# Nanobody recognition of a PIN domain-containing protein from Dyadobacter

The target, a PIN domain-containing protein from Dyadobacter, possibly one domain of it: MSMIYFDTDVLVNFFVEQSREKHELAGRIYENASKKGSVFMSFLVLQELSFVLAKLNMPMSEVRDNVNALALLKPYSYQTGEYYRAVNLAERVGFQHFNDCLHTAISERHCDELITFNKADFSKIQLHTNLKITLL

The starting binder, a nanobody (VHH) of 119 residues: EVQLVESGGGVVQPGGSLRLSCAASGSTFDYNEMAWYRQAPGKQRELVALILRSGLAISADSVKGRFTISRVNAKDTVYLQMNSLRPEDTALYYCYMKYYRDDDEIDYWGQGTLVTVSS

Predicted complex (target, then binder):
């Protein structure tokens, strides 16, 4: 079964219409992946999502409900090996991108593809991994 | 206030299908969450499936691939499509809605509709 890692900003655009184009695209991609059972969820993504939705002024109860619903997908907690892989990536692209490197390291082990709107950071990272990274 | 009215329960053979409906009266389509819960005799009430305002729908692991929650955009109605029913799905099924007012989180529960799966 093909598994897709959704970078945090894709889920942010799914839950919050910051850009109509990105919101609609995130919705289509998530719905298609969900129907196939291809959505990979990590606690790293949920942690970041909680922070970003709060910073976008989503009501506290709604943030809780959205994140708790995604937690029903049995999110993955990364392991030491993925941490050290992320350090290796960050040595090449900069530690200011560490969380994106960690998303990549988790995806390398558990997914066939990572999808993101963050072209700037993942354009750098994709040079150092064989993971398929779809820049939206 | 909001009232939730379930329908569609009944007796069905193993492997059969049922579609439960929950109609909300007196509400707007501005709820944060609607869900189906079930309670079998001697067990705690458990989540079966939920749907969020965003349209995100999730079924519990015990029914994943068999039960699907959905809603009709023009109506305050959610459905639970129940396929490949098993005897362990026998339970009283409750509709649930979570709605927010400025100050308060408000929960609404239906009366329940009985589903019996027996040969």
């Amino acid at each position: 079964m093909s598994m897709i890692y959704f970078d945090t900003d894709v889920l942010v655009n799914f839950f919050v219409e910051q850009s109509r184009e990105k919101h609609e695209l995130a919705g289509r991609i998530y719905e298609n992946a969900s129907k196939k059972g291809s959505v990979f969820m990590s606690f790293l993504v949920l942690q970041e999502l909680s922070f970003v939705l709060a910073k976008l002024n989503m009501p506290m109860s709604e943030v809780r409900d959205n994140v708790n619903a995604l937690a029903l997908l049995k999110p993955y907690s990364y392991q030491t090996g993925e941490y050290y892989r992320a350090v290796n990536l960050a040595e090449r692209v900069g530690f200011q991108h560490f969380n994106d490197c960690l998303h990549t390291a988790i995806s390398e082990r558990h997914c066939d593809e990572l999808i993101t709107f963050n072209k700037a950071d993942f354009s750098k990272i994709q040079l150092h991994t064989n993971l398929k990274i779809t820049l939206l | 206030e909001v009232q939730l009215v379930e329908s569609g329960g009944g007796v069905v053979q193993p492997g059969g299908s049922l579609r439960l409906s929950c109609a909300a009266s007196g509400s707007t389509f501005d709820y944060n969450e609607m869900a189906w819960y079930r309670q079998a005799p001697g067990k705690q009430r458990e989540l079966v499936a939920l749907i969020l305002r965003s349209g995100l729908a999730i079924s519990a692991d015990s029914v994943k691939g068999r039960f699907t929650i959905s809603r009709v955009n023009a109506k305050d109605t959610v459905y639970l499509q129940m396929n490949s029913l098993r005897p362990e799905d026998t339970a009283l099924y409750y509709c649930y809605m979570k709605y927010y007012r400025d100050d308060d989180e408000i929960d609404y529960w239906g009366q329940g509709t009985l589903v019996t799966v027996s040969s």

The site is a largely helical surface. Target residues F14, F15, Y30, A69, L70, L72 and L73 form a hydrophobic patch, beside a polar stretch comprising S61, E62, R64, D65 and N66. The nanobody's CDR2 covers the patch, while CDR3 faces the polar stretch. Numbering is sequential along each chain and follows no antibody scheme.

All structures and binding effects described here are computed, not measured. Each variant is made from the current lead, the best design so far, and compared with it.

## A57I

The binder's A57, in CDR2, has no stable contact with the target. Replacing it with isoleucine is predicted to improve binding, and this variant becomes the current lead.

The backbone of I57 forms hydrogen bonds with target Y30 and S34, while binder L50 and L52 lose contact with target A69, and L50 also with L72. Since the new bonds involve the main chain, the β-branched side chain may act indirectly, encouraging an extended conformation that presents the backbone to the target.

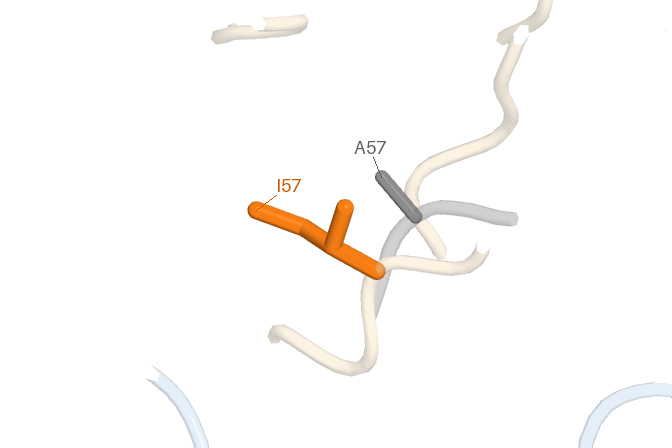
A57I, with the old side chain gray and the new one orange; target residues, blue in these close-ups, are too distant to be drawn here. Here and below, any dashes link polar atoms that lie close in one sampled model; the description keeps to bonds found in a majority of the models.

## L56I

L56 in the binder's CDR2 nestles against target F14, F15, Y30 and L70. The calculation disfavors its isomer isoleucine, and leucine stays.

I56 touches the same residues, and binder L52 regains target A69, but binder I57 loses its backbone hydrogen bond to Y30. Branching closer to the main chain may displace the neighboring backbone, so shape appears to matter as well as hydrophobicity.

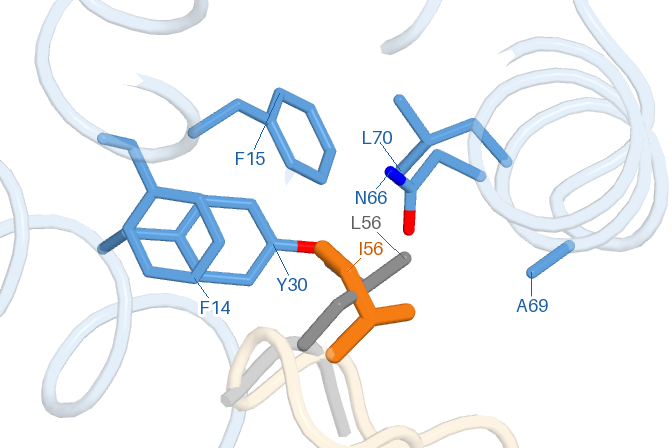
L56I with target F14, F15, Y30, N66, A69 and L70.

## I58E

Further along CDR2, binder I58 rests on target A69, L72 and L73. Glutamate here is predicted to impair binding severely and is not retained.

E58 still touches L72 and L73 and forms a hydrogen bond with target Y30, but the A69 contact and the bond from binder I57 to Y30 disappear. Binder E33 also approaches the similarly charged target D65. A hydrogen bond probably cannot repay the cost of stripping water from a carboxylate among leucines.

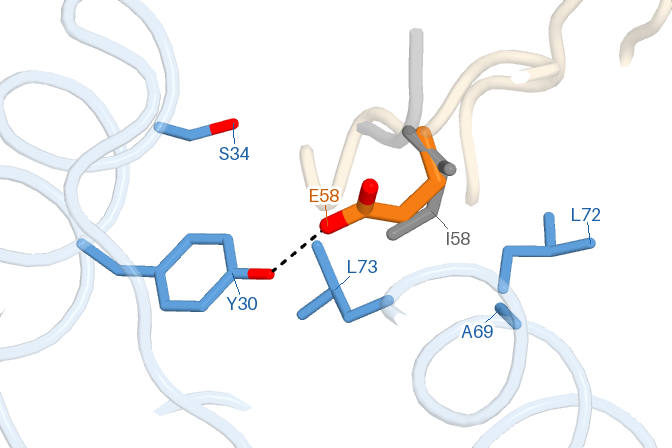
I58E with target Y30, S34, A69, L72 and L73.

## N32T + G55W

Binder N32 in CDR1 only brushes target E62 and D65, and G55 in CDR2 grazes target F14. The double replacement is strongly disfavored by the calculation, leaving the lead unchanged.

The nanobody adopts a different pose, in which T32 has no stable contact and W55 lies against target F14, F15, Y30, A69 and L70. Tryptophan may take over the surface that binder L56 occupies in the lead, although neither replacement can be blamed individually.

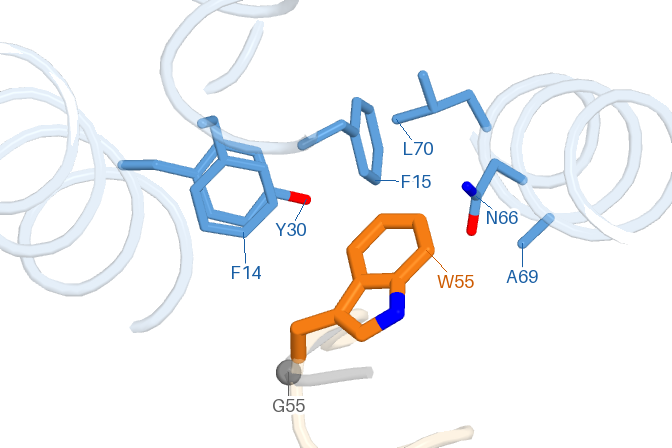
G55W, with the old binder laid onto the new pose, and target F14, F15, Y30, N66, A69 and L70.

## L52F + S54T

In CDR2, binder L52 leans on target N66 and S54 on target F15. Changing them to phenylalanine and threonine is predicted to impair binding greatly, and both originals remain.

No reliable pose emerges, so new contacts cannot be assigned. Both side chains grow, and crowding is plausible, but their effects cannot be separated.

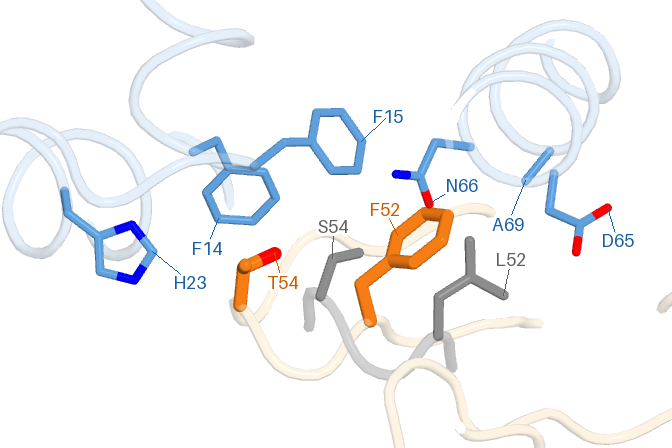
L52F + S54T with target F14, F15, H23, D65, N66 and A69.

## R53N

The binder's CDR2 residue R53 forms a salt bridge with target E62. With asparagine, predicted binding is essentially unchanged, and the lead keeps arginine.

N53 makes only glancing contact with E62. The bridge thus seems dispensable, perhaps because water solvates the separated charges about as well as they stabilize each other.

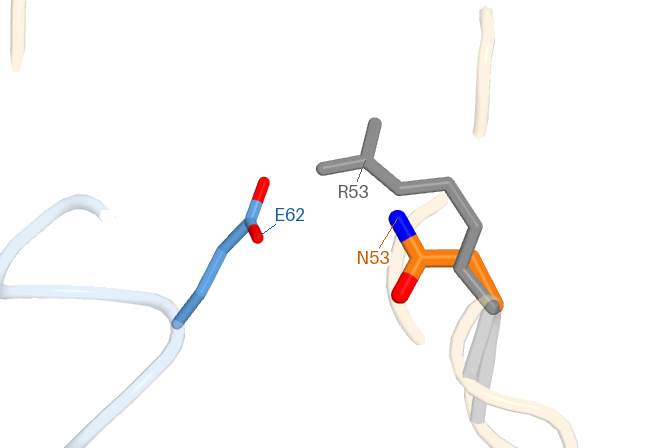
R53N with target E62.

## R53S + G55L

This variant replaces binder R53, the partner of target E62, together with G55, which lightly touches target F14. The calculation disfavors the pair, and it is set aside.

S53 has no lasting contact, and L55 still only grazes F14. Because R53N gives up the salt bridge without penalty, suspicion falls on losing glycine, which can adopt backbone angles that strain other residues. Neither replacement is tested alone, however.

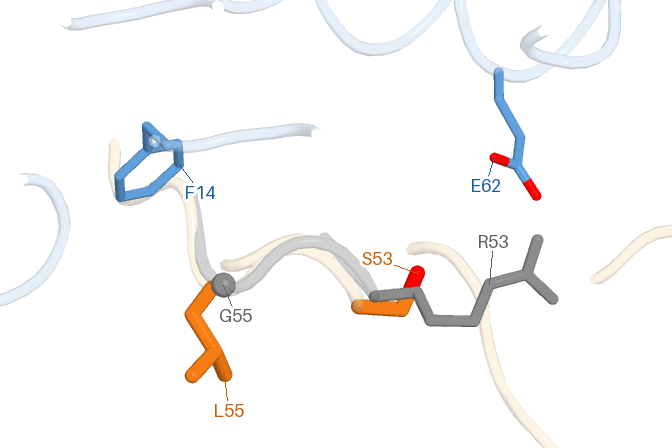
R53S + G55L with target F14 and E62.

## L52I

Here binder L52, which lies against target N66, alone becomes isoleucine. The replacement is predicted to impair binding, so leucine is kept.

I52 touches N66 and A69. Binder L56 also reaches target A69, binder Y100 gains packing with target R64, and some like-charge pairings around CDR3 disappear. These apparently helpful changes do not explain the result.

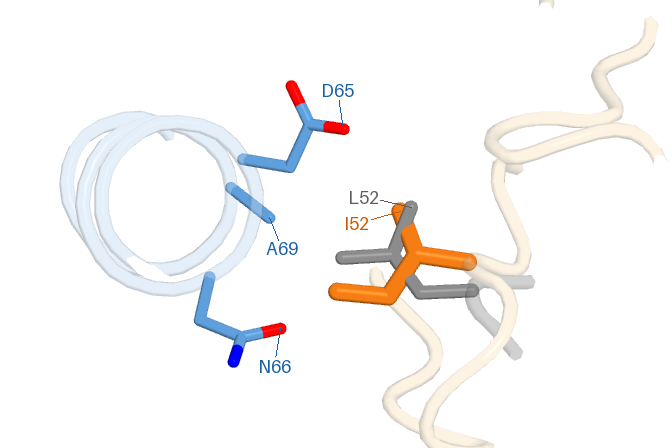
L52I with target D65, N66 and A69.

## S54A

Binder S54 sits against target F15, and alanine removes just its hydroxyl group. This small change is heavily disfavored by the calculation and is not carried forward.

A54 touches target F14 and F15, binder L52 gains F15 and A69, and binder E33 nears the like charge of target D65. Extra nonpolar contact does not compensate. The hydroxyl may support the loop's shape or satisfy a nearby polar group.

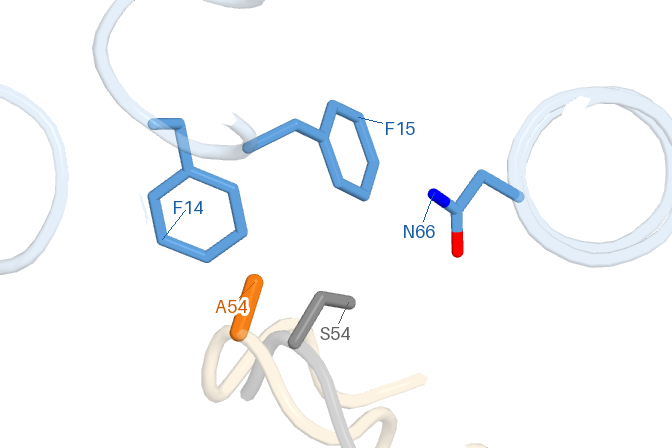
S54A with target F14, F15 and N66.

## Y100H

In CDR3, binder Y100 contacts target S61 and D65 and forms hydrogen bonds with target R64 and D65. Histidine makes no appreciable difference to predicted binding, and the lead stands.

H100 preserves the S61 contact and the hydrogen bonds, though it no longer packs against D65. Tyrosine itself appears unnecessary here.

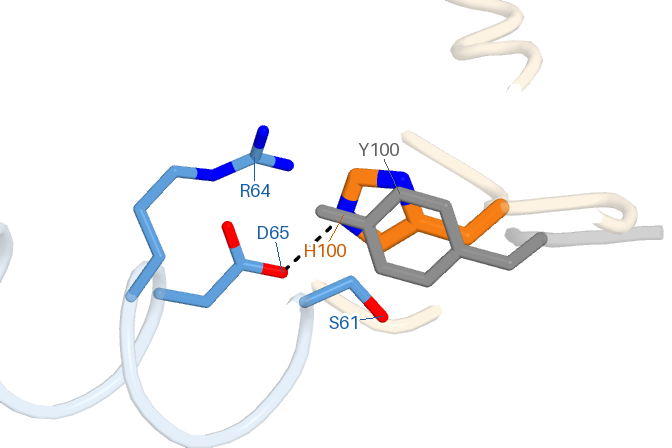
Y100H with target S61, R64 and D65.

## S54F

Binder S54, next to target F15, now becomes phenylalanine. A large loss of binding is predicted, and serine again remains.

The calculation finds no dependable pose. An aromatic ring might seem a natural partner for F15, but it removes the hydroxyl and probably needs more room than this position offers.

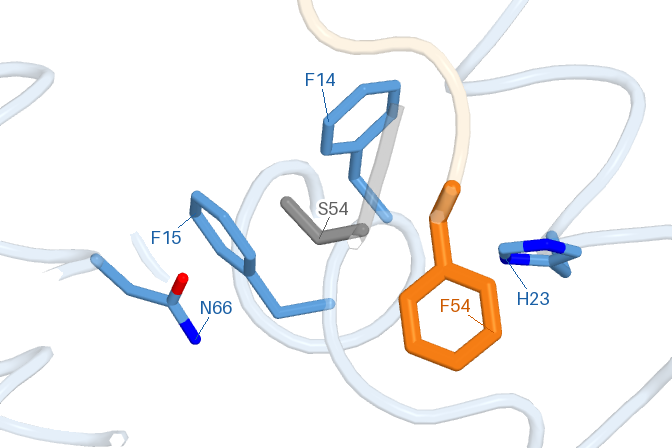
S54F with target F14, F15, H23 and N66.

## K98R + D104R

Binder K98 in CDR3 forms a salt bridge with target D65 while lying near the positive target R64. Binder D104, in the same loop, has no stable target contact. Arginine at both positions is favored by the calculation, and the variant becomes the current lead.

R98 has the same charged neighbors as the lysine, and R104 makes no stable contact. Binder Y100 gains packing with target R64, while binder L52 leaves target N66. Arginine's broad guanidinium group may suit D65 better, or the charge reversal may ease repulsion within the acidic CDR3. The gain can be credited only to the pair.

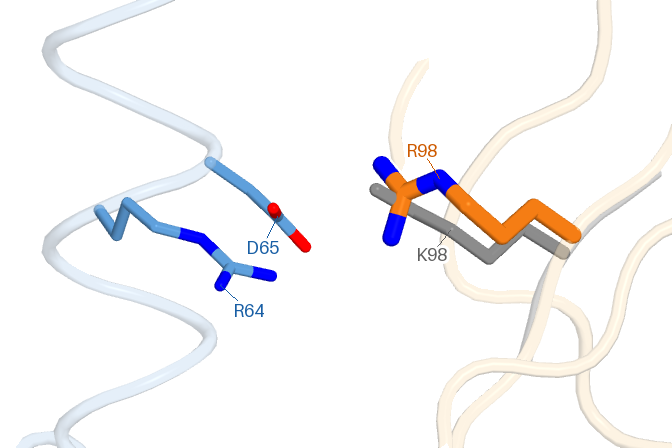
K98R with target R64 and D65.

## Y100T

In the current lead, binder Y100 lies against target S61 and R64, with hydrogen bonds to R64 and D65. The much smaller threonine is predicted to improve binding and joins the lead.

T100 merely brushes R64, so the contacts offer no direct explanation. Together with Y100H, this suggests that the hydrogen bonds are worth little, and removing the ring may let the rest of the interface settle more comfortably.

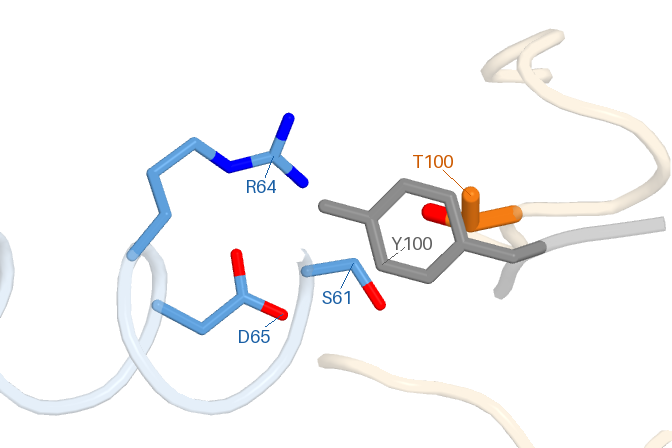
Y100T with target S61, R64 and D65.

## T28I

The binder's T28, in CDR1, makes no persistent contact with the target. The calculation is indifferent to isoleucine, and threonine is retained.

I28 also stays clear of the target, so its extra hydrophobic surface presumably has nothing to engage.

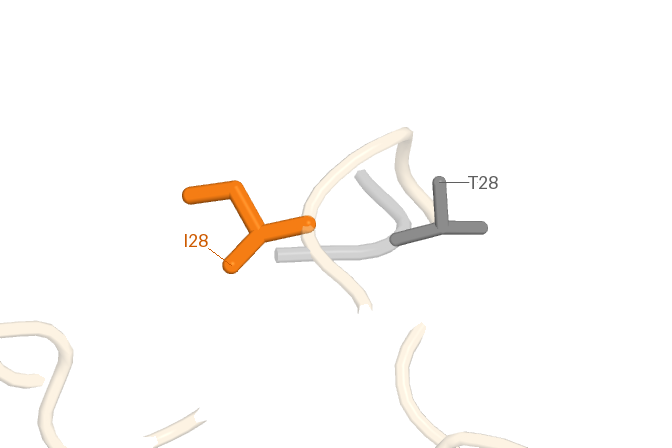
T28I, with no target residue near enough to be drawn.

## S54N

Binder S54 touches target F15 and, in the current lead, forms a hydrogen bond with target N66. Asparagine is disfavored by the calculation and is not adopted.

N54 keeps both interactions, but the surroundings shift. Binder I57 gains a backbone hydrogen bond to target S34, and binder D61 a salt bridge with target K74. Meanwhile, binder R53 loses target E62, and binder G65 loses a main-chain hydrogen bond with target K35. The milder penalty than with alanine or phenylalanine suggests that polarity helps, while serine's compact size fits best.

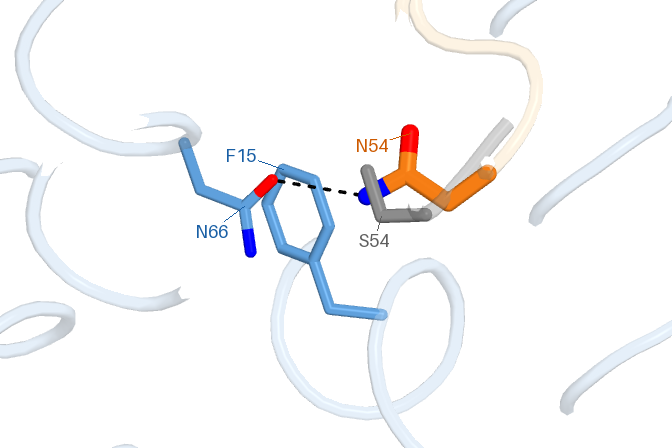
S54N with target F15 and N66.

## L56S

Binder L56, still set among target F14, F15, Y30 and L70, is replaced by serine. Binding is predicted to be sharply impaired, and the lead keeps leucine.

No trustworthy pose results. A short polar side chain probably leaves this hydrophobic surface uncovered, removing an anchor that isoleucine at least partly preserves.

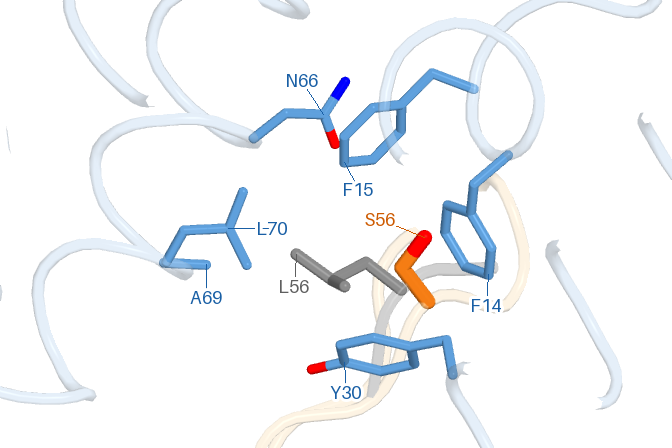
L56S laid onto the earlier design's pose, with target F14, F15, Y30, N66, A69 and L70.

## I106Y

I106 in the binder's CDR3 has no regular partner on the target. Tyrosine leaves predicted binding about where it is, and the lead is unchanged.

Y106 likewise finds no stable contact, which probably explains why its ring and hydroxyl add nothing.

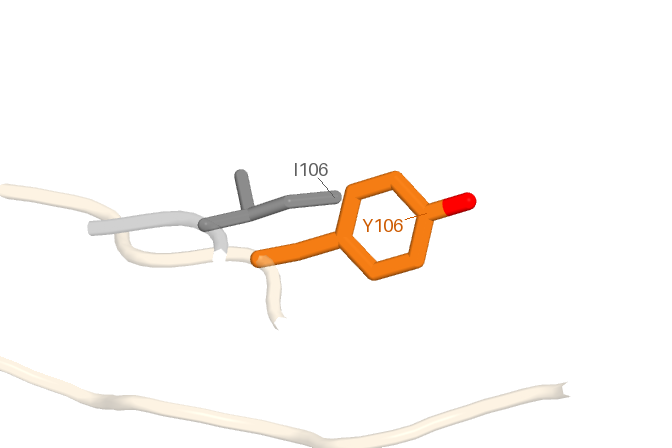
I106Y, with no target residue close enough to be shown.

## What this target wants from a binder

The best design overall carries A57I + K98R + D104R + Y100T: EVQLVESGGGVVQPGGSLRLSCAASGSTFDYNEMAWYRQAPGKQRELVALILRSGLIISADSVKGRFTISRVNAKDTVYLQMNSLRPEDTALYYCYMRYTRDDREIDYWGQGTLVTVSS

It is strongly favored over the starting nanobody by the calculation, and its interface is predicted with confidence.

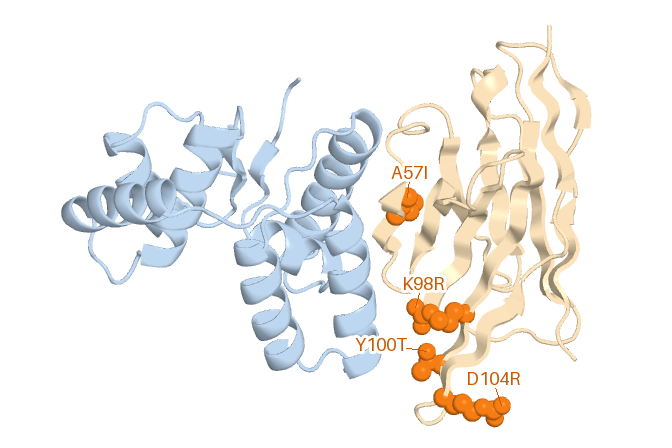
The whole final complex, with the target pale blue, the binder pale orange and side chains that differ from the start as orange spheres.

The predictions favor an interface carried by CDR2. Binder position 56 prefers leucine against target F14, F15, Y30 and L70, and position 58 a hydrophobic residue such as isoleucine against A69, L72 and L73. Between them, isoleucine at 57 supports a backbone hydrogen bond to Y30. Position 54 prefers small, polar serine beside target F15 and N66. Leucine at 52, which ends up against target D65, and glycine at 55 are best kept, though the evidence for glycine comes only from paired replacements. Binder framework residues K64 and G65 add contacts with target G37 and K35, respectively, but their importance is untested.

On the polar side, binder R98 pairs with target D65, and binder E105 with target R64. The calculation favors arginines at 98 and 104 as a pair, and small threonine over tyrosine at 100. The salt bridge from binder R53 appears optional, and the replacements tried at 28 and 106 are neutral.

The predictions argue against negative charge at binder position 58, a small polar residue at 56, isoleucine at 52 or 56, and either added bulk or a missing hydroxyl at 54. Extra contacts are a poor guide here, as preserving the close fit of CDR2 appears to matter more.